# Designing a minibinder for a Chryseobacterium DUF4905 domain-containing protein

Target: MNFRVFNKEGAVIPLNLDLNADYWALGDKDAAFNFMCNPSKNGIMWDHNDEEIILEDENADLKGYPTANLKNVVVIYLGINGKHKPPHNCVIYNLDGSIHKILEIPSLKSPLAIKRMEFLKEENPPLDTALYEGALCFSGFSVIKLNTGEIVNSIAIDYDRELWETRILNPETGEIGDLIYYGKN

Starting binder: DKVEKADAWLERNKRSFKQFLKFRKQAKKKGHEILYSDPELAVILDYAKKLFPDFDEDDYVDDDDDE

Here is the predicted structure of the unmutated complex.
Amino acid sequence: MNFRVFNKEGAVIPLNLDLNADYWALGDKDAAFNFMCNPSKNGIMWDHNDEEIILEDENADLKGYPTANLKNVVVIYLGINGKHKPPHNCVIYNLDGSIHKILEIPSLKSPLAIKRMEFLKEENPPLDTALYEGALCFSGFSVIKLNTGEIVNSIAIDYDRELWETRILNPETGEIGDLIYYGKN
Amino acid sequence: DKVEKADAWLERNKRSFKQFLKFRKQAKKKGHEILYSDPELAVILDYAKKLFPDFDEDDYVDDDDDE
């Protein structure tokens, strides 16, 4: 796979995707630090069958995450003007670079979100005060070993500037399942 | 120089970093292991611990987040 991130200045940082290693074990730590501190719209790339797959967007910063089984790449488009806009800003790619799934925001399960939605219905506020443009979006990805020993893909959902939740993701179907964590900022 | 860059990044990404720290705390509480996550946040956390001796991850986590 040789998964790596790049910026418009030509820096390329390979990521260590060994689930038992440090995330930056393969890279120069100073180069990685300088890369991430540069406010650039970054792209991602990997190799598949001797082809270089490149994803980038003039109007969005891309965060890419190989799935736990390394068969797909989950990509979050950060920005409201990119090719894939909130709330549909998370795209699962096949390793050949083709789109496998574009994720849909599920019914939220956070107790905090449910309570907020019940409050909003009861107070009958204007709908535009419940959400603002770009607030409802996919915001992160991780691979987690649960206390059962099961390894799961996890997708993060933000639904305002305050509330968030993470859910089990099935990358093959695009289904977003059980709540794992939730909170507020 | 690194301190200034780290501070600037943390100020720009304060919300994401705070959310990351809360996520880590909840995973630890449940006995889960984060096998990998956003590599930028992991690098910044490592540098924050090295560059800021008074850095305490719990300072970014408010009181009870669950109800």

Every structure and binding effect described here is computed, and none is measured.

## The binder's strand and the loop before it

What does A6L+Q19K+Y36A+E67D do to the starting binder? The modelled interaction gets stronger, making this design the incumbent, the one later steps build on. Binder Lys19 turns a hydrogen bond with target Asp158 into a salt bridge and also bonds to target Ser139. Binder Ala36 gives up the tyrosine's packing on target Leu19, Tyr23 and Phe141 but keeps the backbone pairing with Val143. The new charge pair plausibly helps, though no change is tested alone.

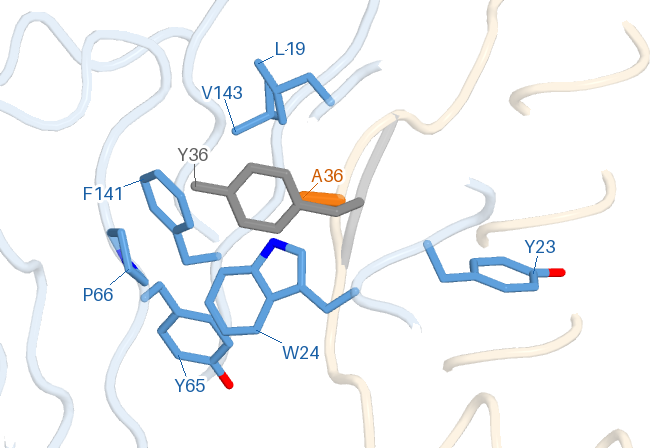
Y36A beside target Tyr23, Phe141 and Val143, with the old side chain gray, the new one orange and target residues blue. In every panel, a dashed line is a polar contact in that particular model; some don't hold up in repeat predictions, and the text doesn't count them.

How does the incumbent take K30L+H32P+I34Q+E40D? Predicted binding is far weaker, and no reliable pose emerges. In the incumbent, binder Lys30 and His32 both lie against target Tyr181, while binder Glu40 forms a salt bridge with target Lys63. Proline may distort the loop, and aspartate has less reach than glutamate, but without a pose these remain guesses.

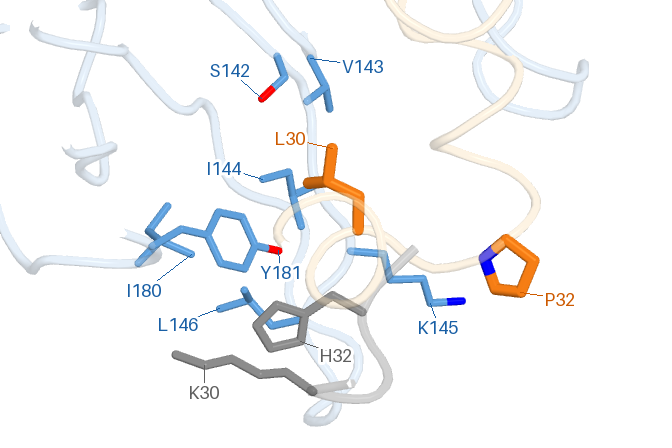
H32P and K30L laid onto the earlier design's pose, near target Ile144, Leu146 and Tyr181.

What follows from K19M+E33P+L35Y? The set is predicted to be strongly deleterious. Binder Met19 cannot form the salt bridge to target Asp158, and the backbone hydrogen bonds from binder positions 33 and 35 to target Lys145 and Val143 disappear. Proline has no amide hydrogen to donate, which may help unzip the paired strands.

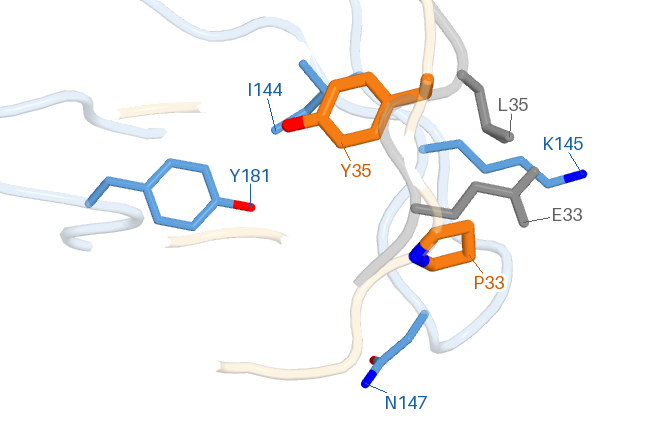
L35Y and E33P near target Ile144, Lys145 and Asn147, with the old binder laid onto the new pose.

## The helices and their neighbors

Where does L6A+F23Y+R24I+Q26Y leave the design? The modelled interaction gets weaker. Binder Tyr23 adds a hydrogen bond to target Ser142, and Tyr26 rests on target Trp164 and Tyr181. However, binder Gln26's bond to the backbone of target Tyr182 is gone, as is binder Ala27's packing on Tyr181. The added aromatic contact apparently fails to repay what the set gives up.

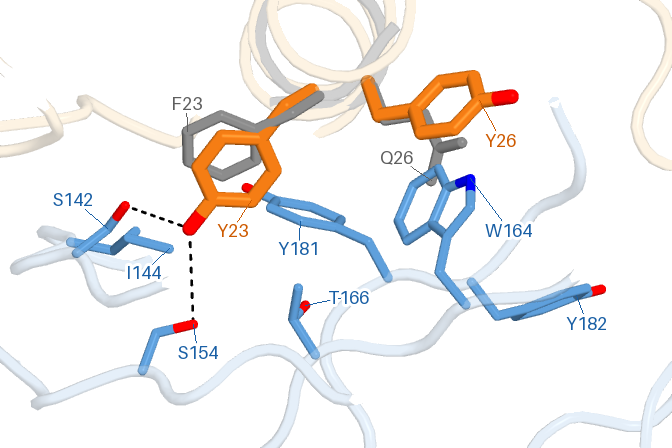
F23Y and Q26Y among target Ser142, Trp164, Tyr181 and Tyr182.

And K19R+I34A+V43M? This combination is predicted to be harmful. Binder Arg19 keeps the lysine's partners, and Met43 reaches target Trp24, Lys29 and Met36 while leaving Phe33. Elsewhere, binder Phe23 and His32 come off target Ile144. The longer methionine may shift the binder's seating, but the contacts do not single out a cause.

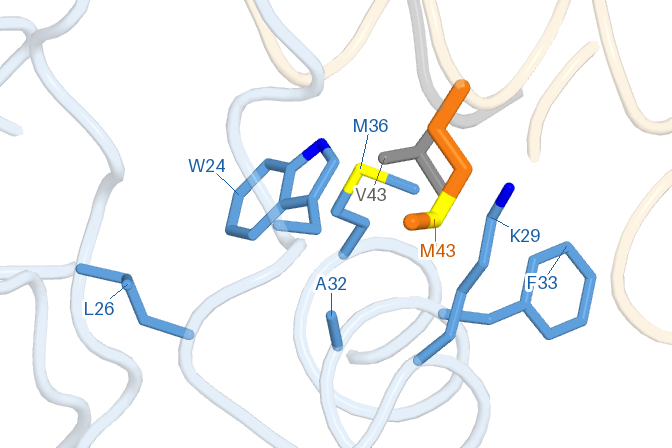
V43M beside target Trp24, Lys29, Ala32, Phe33 and Met36.

What comes of L6F+R24F+H32Q+A36V? Predicted binding is much weaker. Binder Phe6 only grazes target Phe33, where leucine sat snugly. Binder Gln32 preserves the hydrogen bond to target Tyr181 but no longer packs on it or on Ile144, suggesting that histidine's flat ring matters as well as its polarity. Binder Val36 keeps alanine's contacts, and position 24 stays clear of the target.

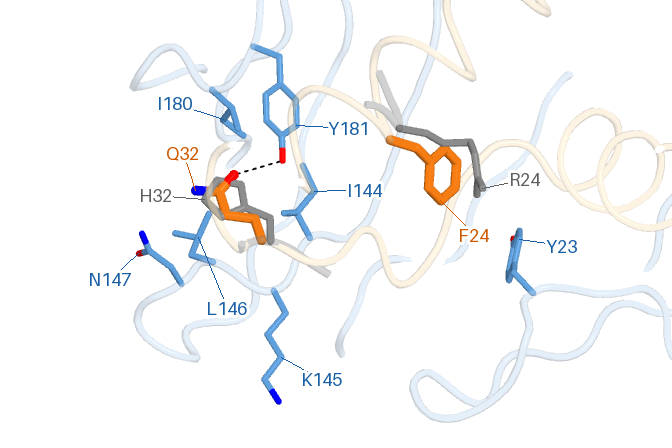
H32Q and R24F, with target Tyr23, Ile144, Leu146 and Tyr181.

How does K5E+L6Q+K30R+E33F fare? It is predicted to be deleterious. Binder Arg30 and Phe33 reproduce the contacts of the residues they replace, so suspicion falls on the start of the first helix. There, binder Glu5 and Gln6 both leave target Phe33. Short polar side chains are probably poor cover for that aromatic surface.

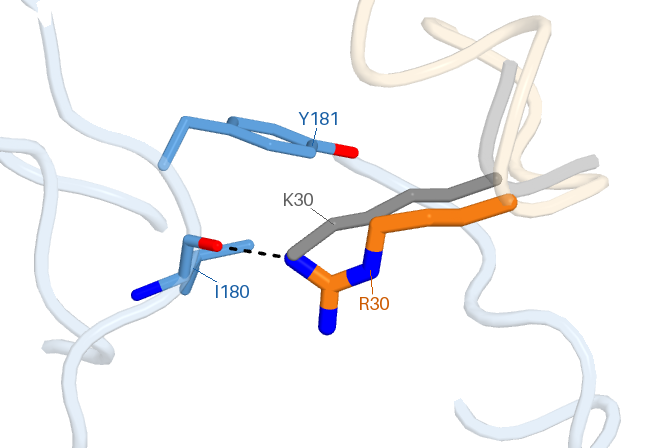
K30R next to target Ile180 and Tyr181.

What is the effect of P39W+I44L+D67W? Together they are predicted to be neutral, and the incumbent stays. Binder Trp39 trades target Trp24 for Val5, Phe35 and Met36, and binder Trp67 settles on target Leu112. Meanwhile, binder positions 43 and 44 lose hold of target Phe33. The gains and losses in nonpolar contact may simply cancel.

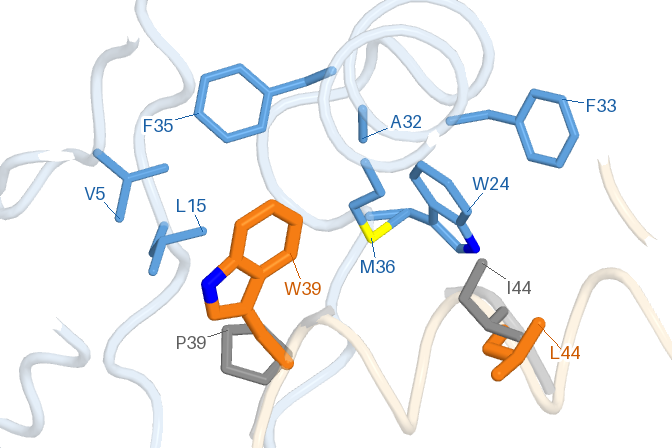
P39W and I44L near target Val5, Trp24, Phe33, Phe35 and Met36.

What happens with R15I+D38H+E40Q+I44V? The modelled interaction gets far weaker, with no dependable placement of the binder. Binder Arg15 and Asp38 make only glancing contact in the incumbent, whereas Glu40 pairs with target Lys63 and Ile44 packs on target Phe33. Removing that charge and trimming that side chain could both matter, but the cause cannot be traced.

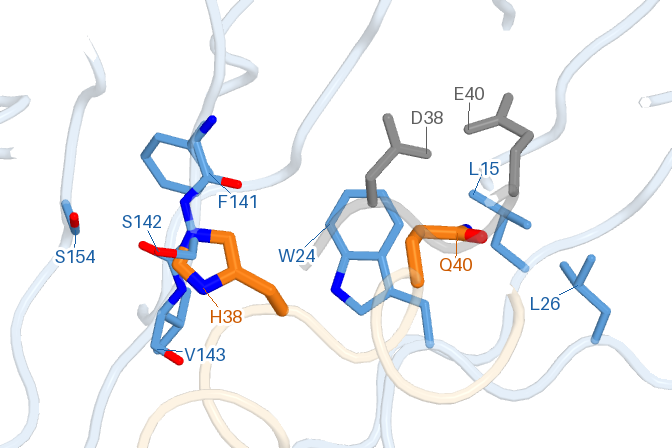
E40Q and D38H laid onto the earlier design's pose, near target Leu15, Trp24 and Phe141.

## Along the target's strand edge and helical patch

How does H32Y+L35V+E40F+D66E compare with the incumbent? It is predicted to be very harmful. Binder Phe40 finds broad nonpolar contact, including target Ile13, Phe35 and Met36, but forfeits the salt bridge to Lys63. Binder Tyr32 loses target Tyr181, and Val35 stays paired with target Val143 but misses Ile151. Extra hydrophobic contact seems unable to replace these more specific fits.

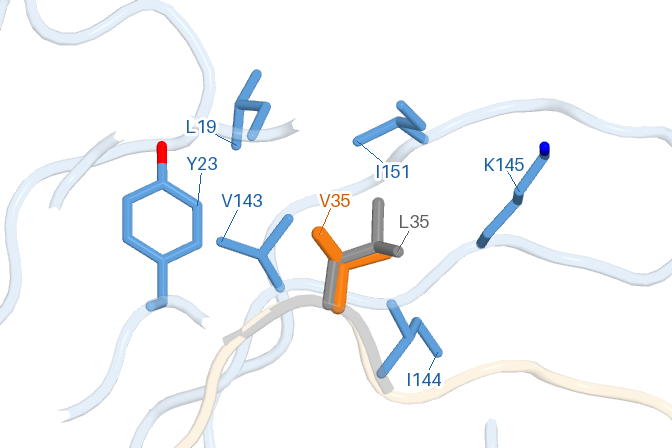
L35V among target Leu19, Val143, Lys145 and Ile151.

What about R12Y+E33D+Y47E+D66V? Predicted binding is weaker. Binder Tyr47 packs on target Lys29 and Phe33 and hydrogen-bonds to Lys29 and Asp30. Glutamate keeps only the Phe33 contact and places a negative charge beside Asp30, a likely repulsion. Binder Tyr12 also drops arginine's hydrogen bond to the backbone of target Cys37.

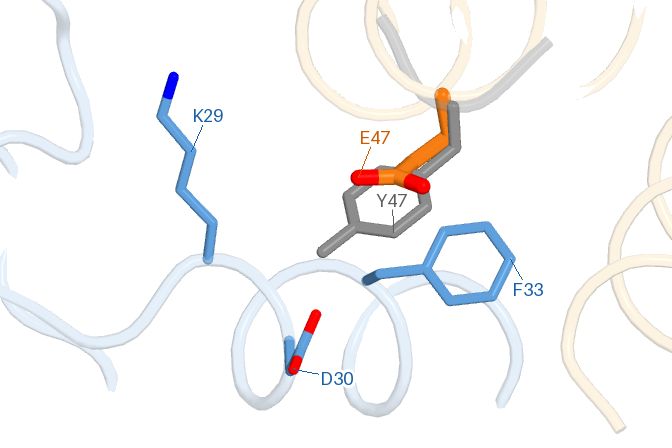
Y47E beside target Lys29, Asp30 and Phe33.

Which way does L6A+K19Y+I34L+A36I move the prediction? The modelled interaction gets weaker. Binder Ile36 gains packing on target Leu19 and Trp24, and Leu34 on target Ile144. Binder Tyr19 still lies on target Trp164 but loses the links to Ser139 and Asp158. Those polar contacts may be worth more than the new packing, although the return to Ala6 could also contribute.

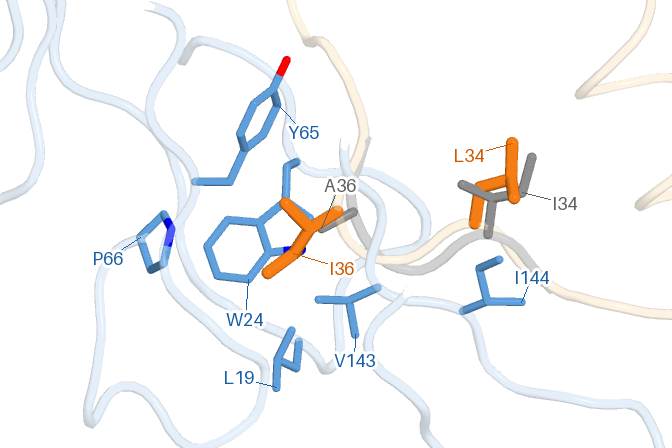
A36I and I34L near target Leu19, Trp24, Val143 and Ile144.

What does R24I+H32M+I44L bring? The set is predicted to be deleterious. Binder position 24 still has no lasting target contact, and Leu44 keeps its place on target Phe33. Binder Met32 packs on target Ile144 and Leu146 but loses Tyr181 and Asn147, while nearby binder Gln26, Ala27 and Lys30 each shed a contact. This suggests that His32 helps seat the whole end of the helix.

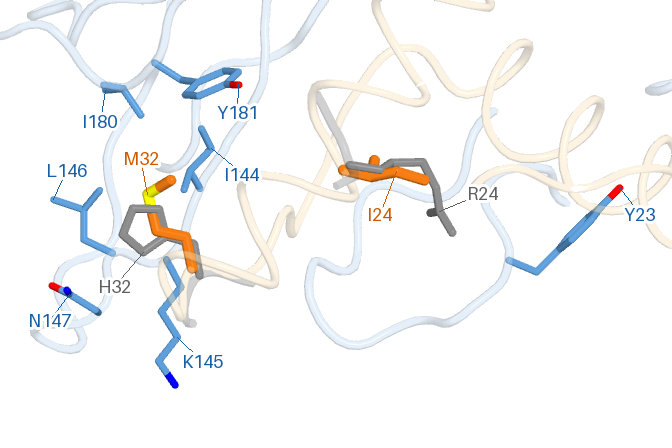
H32M and R24I, with target Ile144, Leu146, Asn147 and Tyr181.

How does the binder respond to K2Q+K5L+K18R? The changes are predicted to be beneficial and are carried forward in a new incumbent. Binder Gln2 replaces a salt bridge to target Asp30 with a hydrogen bond. Binder Leu5 gives up a bond to target Asn34 but keeps the packing on Phe33 and Cys37, while binder Arg18 makes no steady contact. Leucine may cover this nonpolar patch without the cost of partly burying a charge, though the contacts alone do not explain the gain.

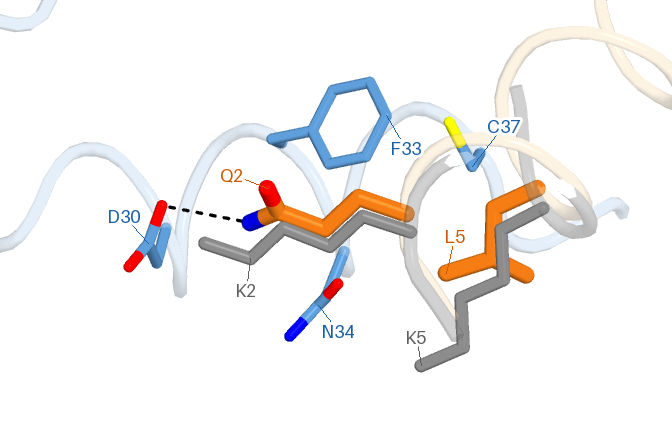
K5L and K2Q against target Asp30, Phe33, Asn34 and Cys37.

What does H32L+L35E+E40M do to this incumbent? Predicted binding is far weaker. Binder Leu32 merely brushes target Asn147. Binder Glu35 brings a charge to the nonpolar site around target Leu19, Val143 and Ile151, and backbone pairing is lost at binder positions 33 and 35. Binder Met40 packs on target Trp24 and Met36 but cannot pair with Lys63. Several anchors seem to fail together.

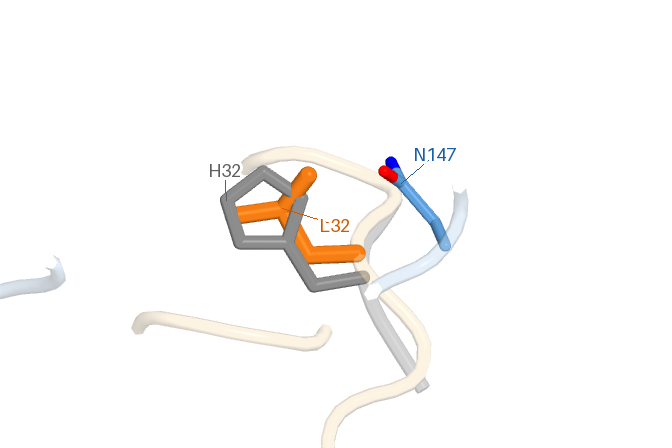
H32L near target Asn147, with the old binder laid onto the new pose.

## What the target asks of a binder

The best design combines A6L+Q19K+Y36A+E67D with K2Q+K5L+K18R. It has a confidently modelled interface and stronger predicted binding than the start.

Its sequence: DQVELLDAWLERNKRSFRKFLKFRKQAKKKGHEILASDPELAVILDYAKKLFPDFDEDDYVDDDDDD

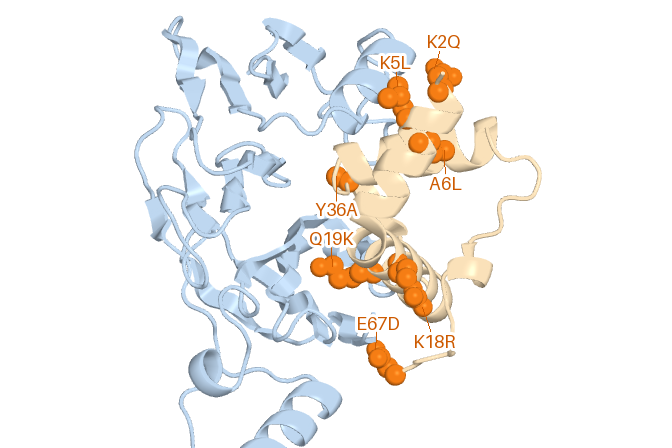
The whole final complex, with the target pale blue, the binder pale orange and side chains that differ from the start as orange spheres.

Because the changes came in groups, each preference is an inference. The predictions favor a binder strand whose backbone pairs with target Val143 and Lys145, with leucine at position 35 and no need for more than alanine at 36. Around target Tyr181 and Ile144, they favor binder Phe23, Gln26, Ala27, Lys30 and especially His32, whose ring both packs and hydrogen-bonds.

On target Phe33, they favor aliphatic side chains at binder positions 5, 6, 43 and 44, with Tyr47 bonding to target Asp30 alongside. They also favor complementary charges: binder Lys19 facing target Asp158, and binder Glu40 facing target Lys63. Every variant that replaces binder His32, Leu35 or Glu40 has weaker predicted binding.

The predictions argue against proline in the binder's strand or the loop before it, acidic side chains at binder positions 5, 35 and 47, and bulky nonpolar replacements that sacrifice a salt bridge or hydrogen bond.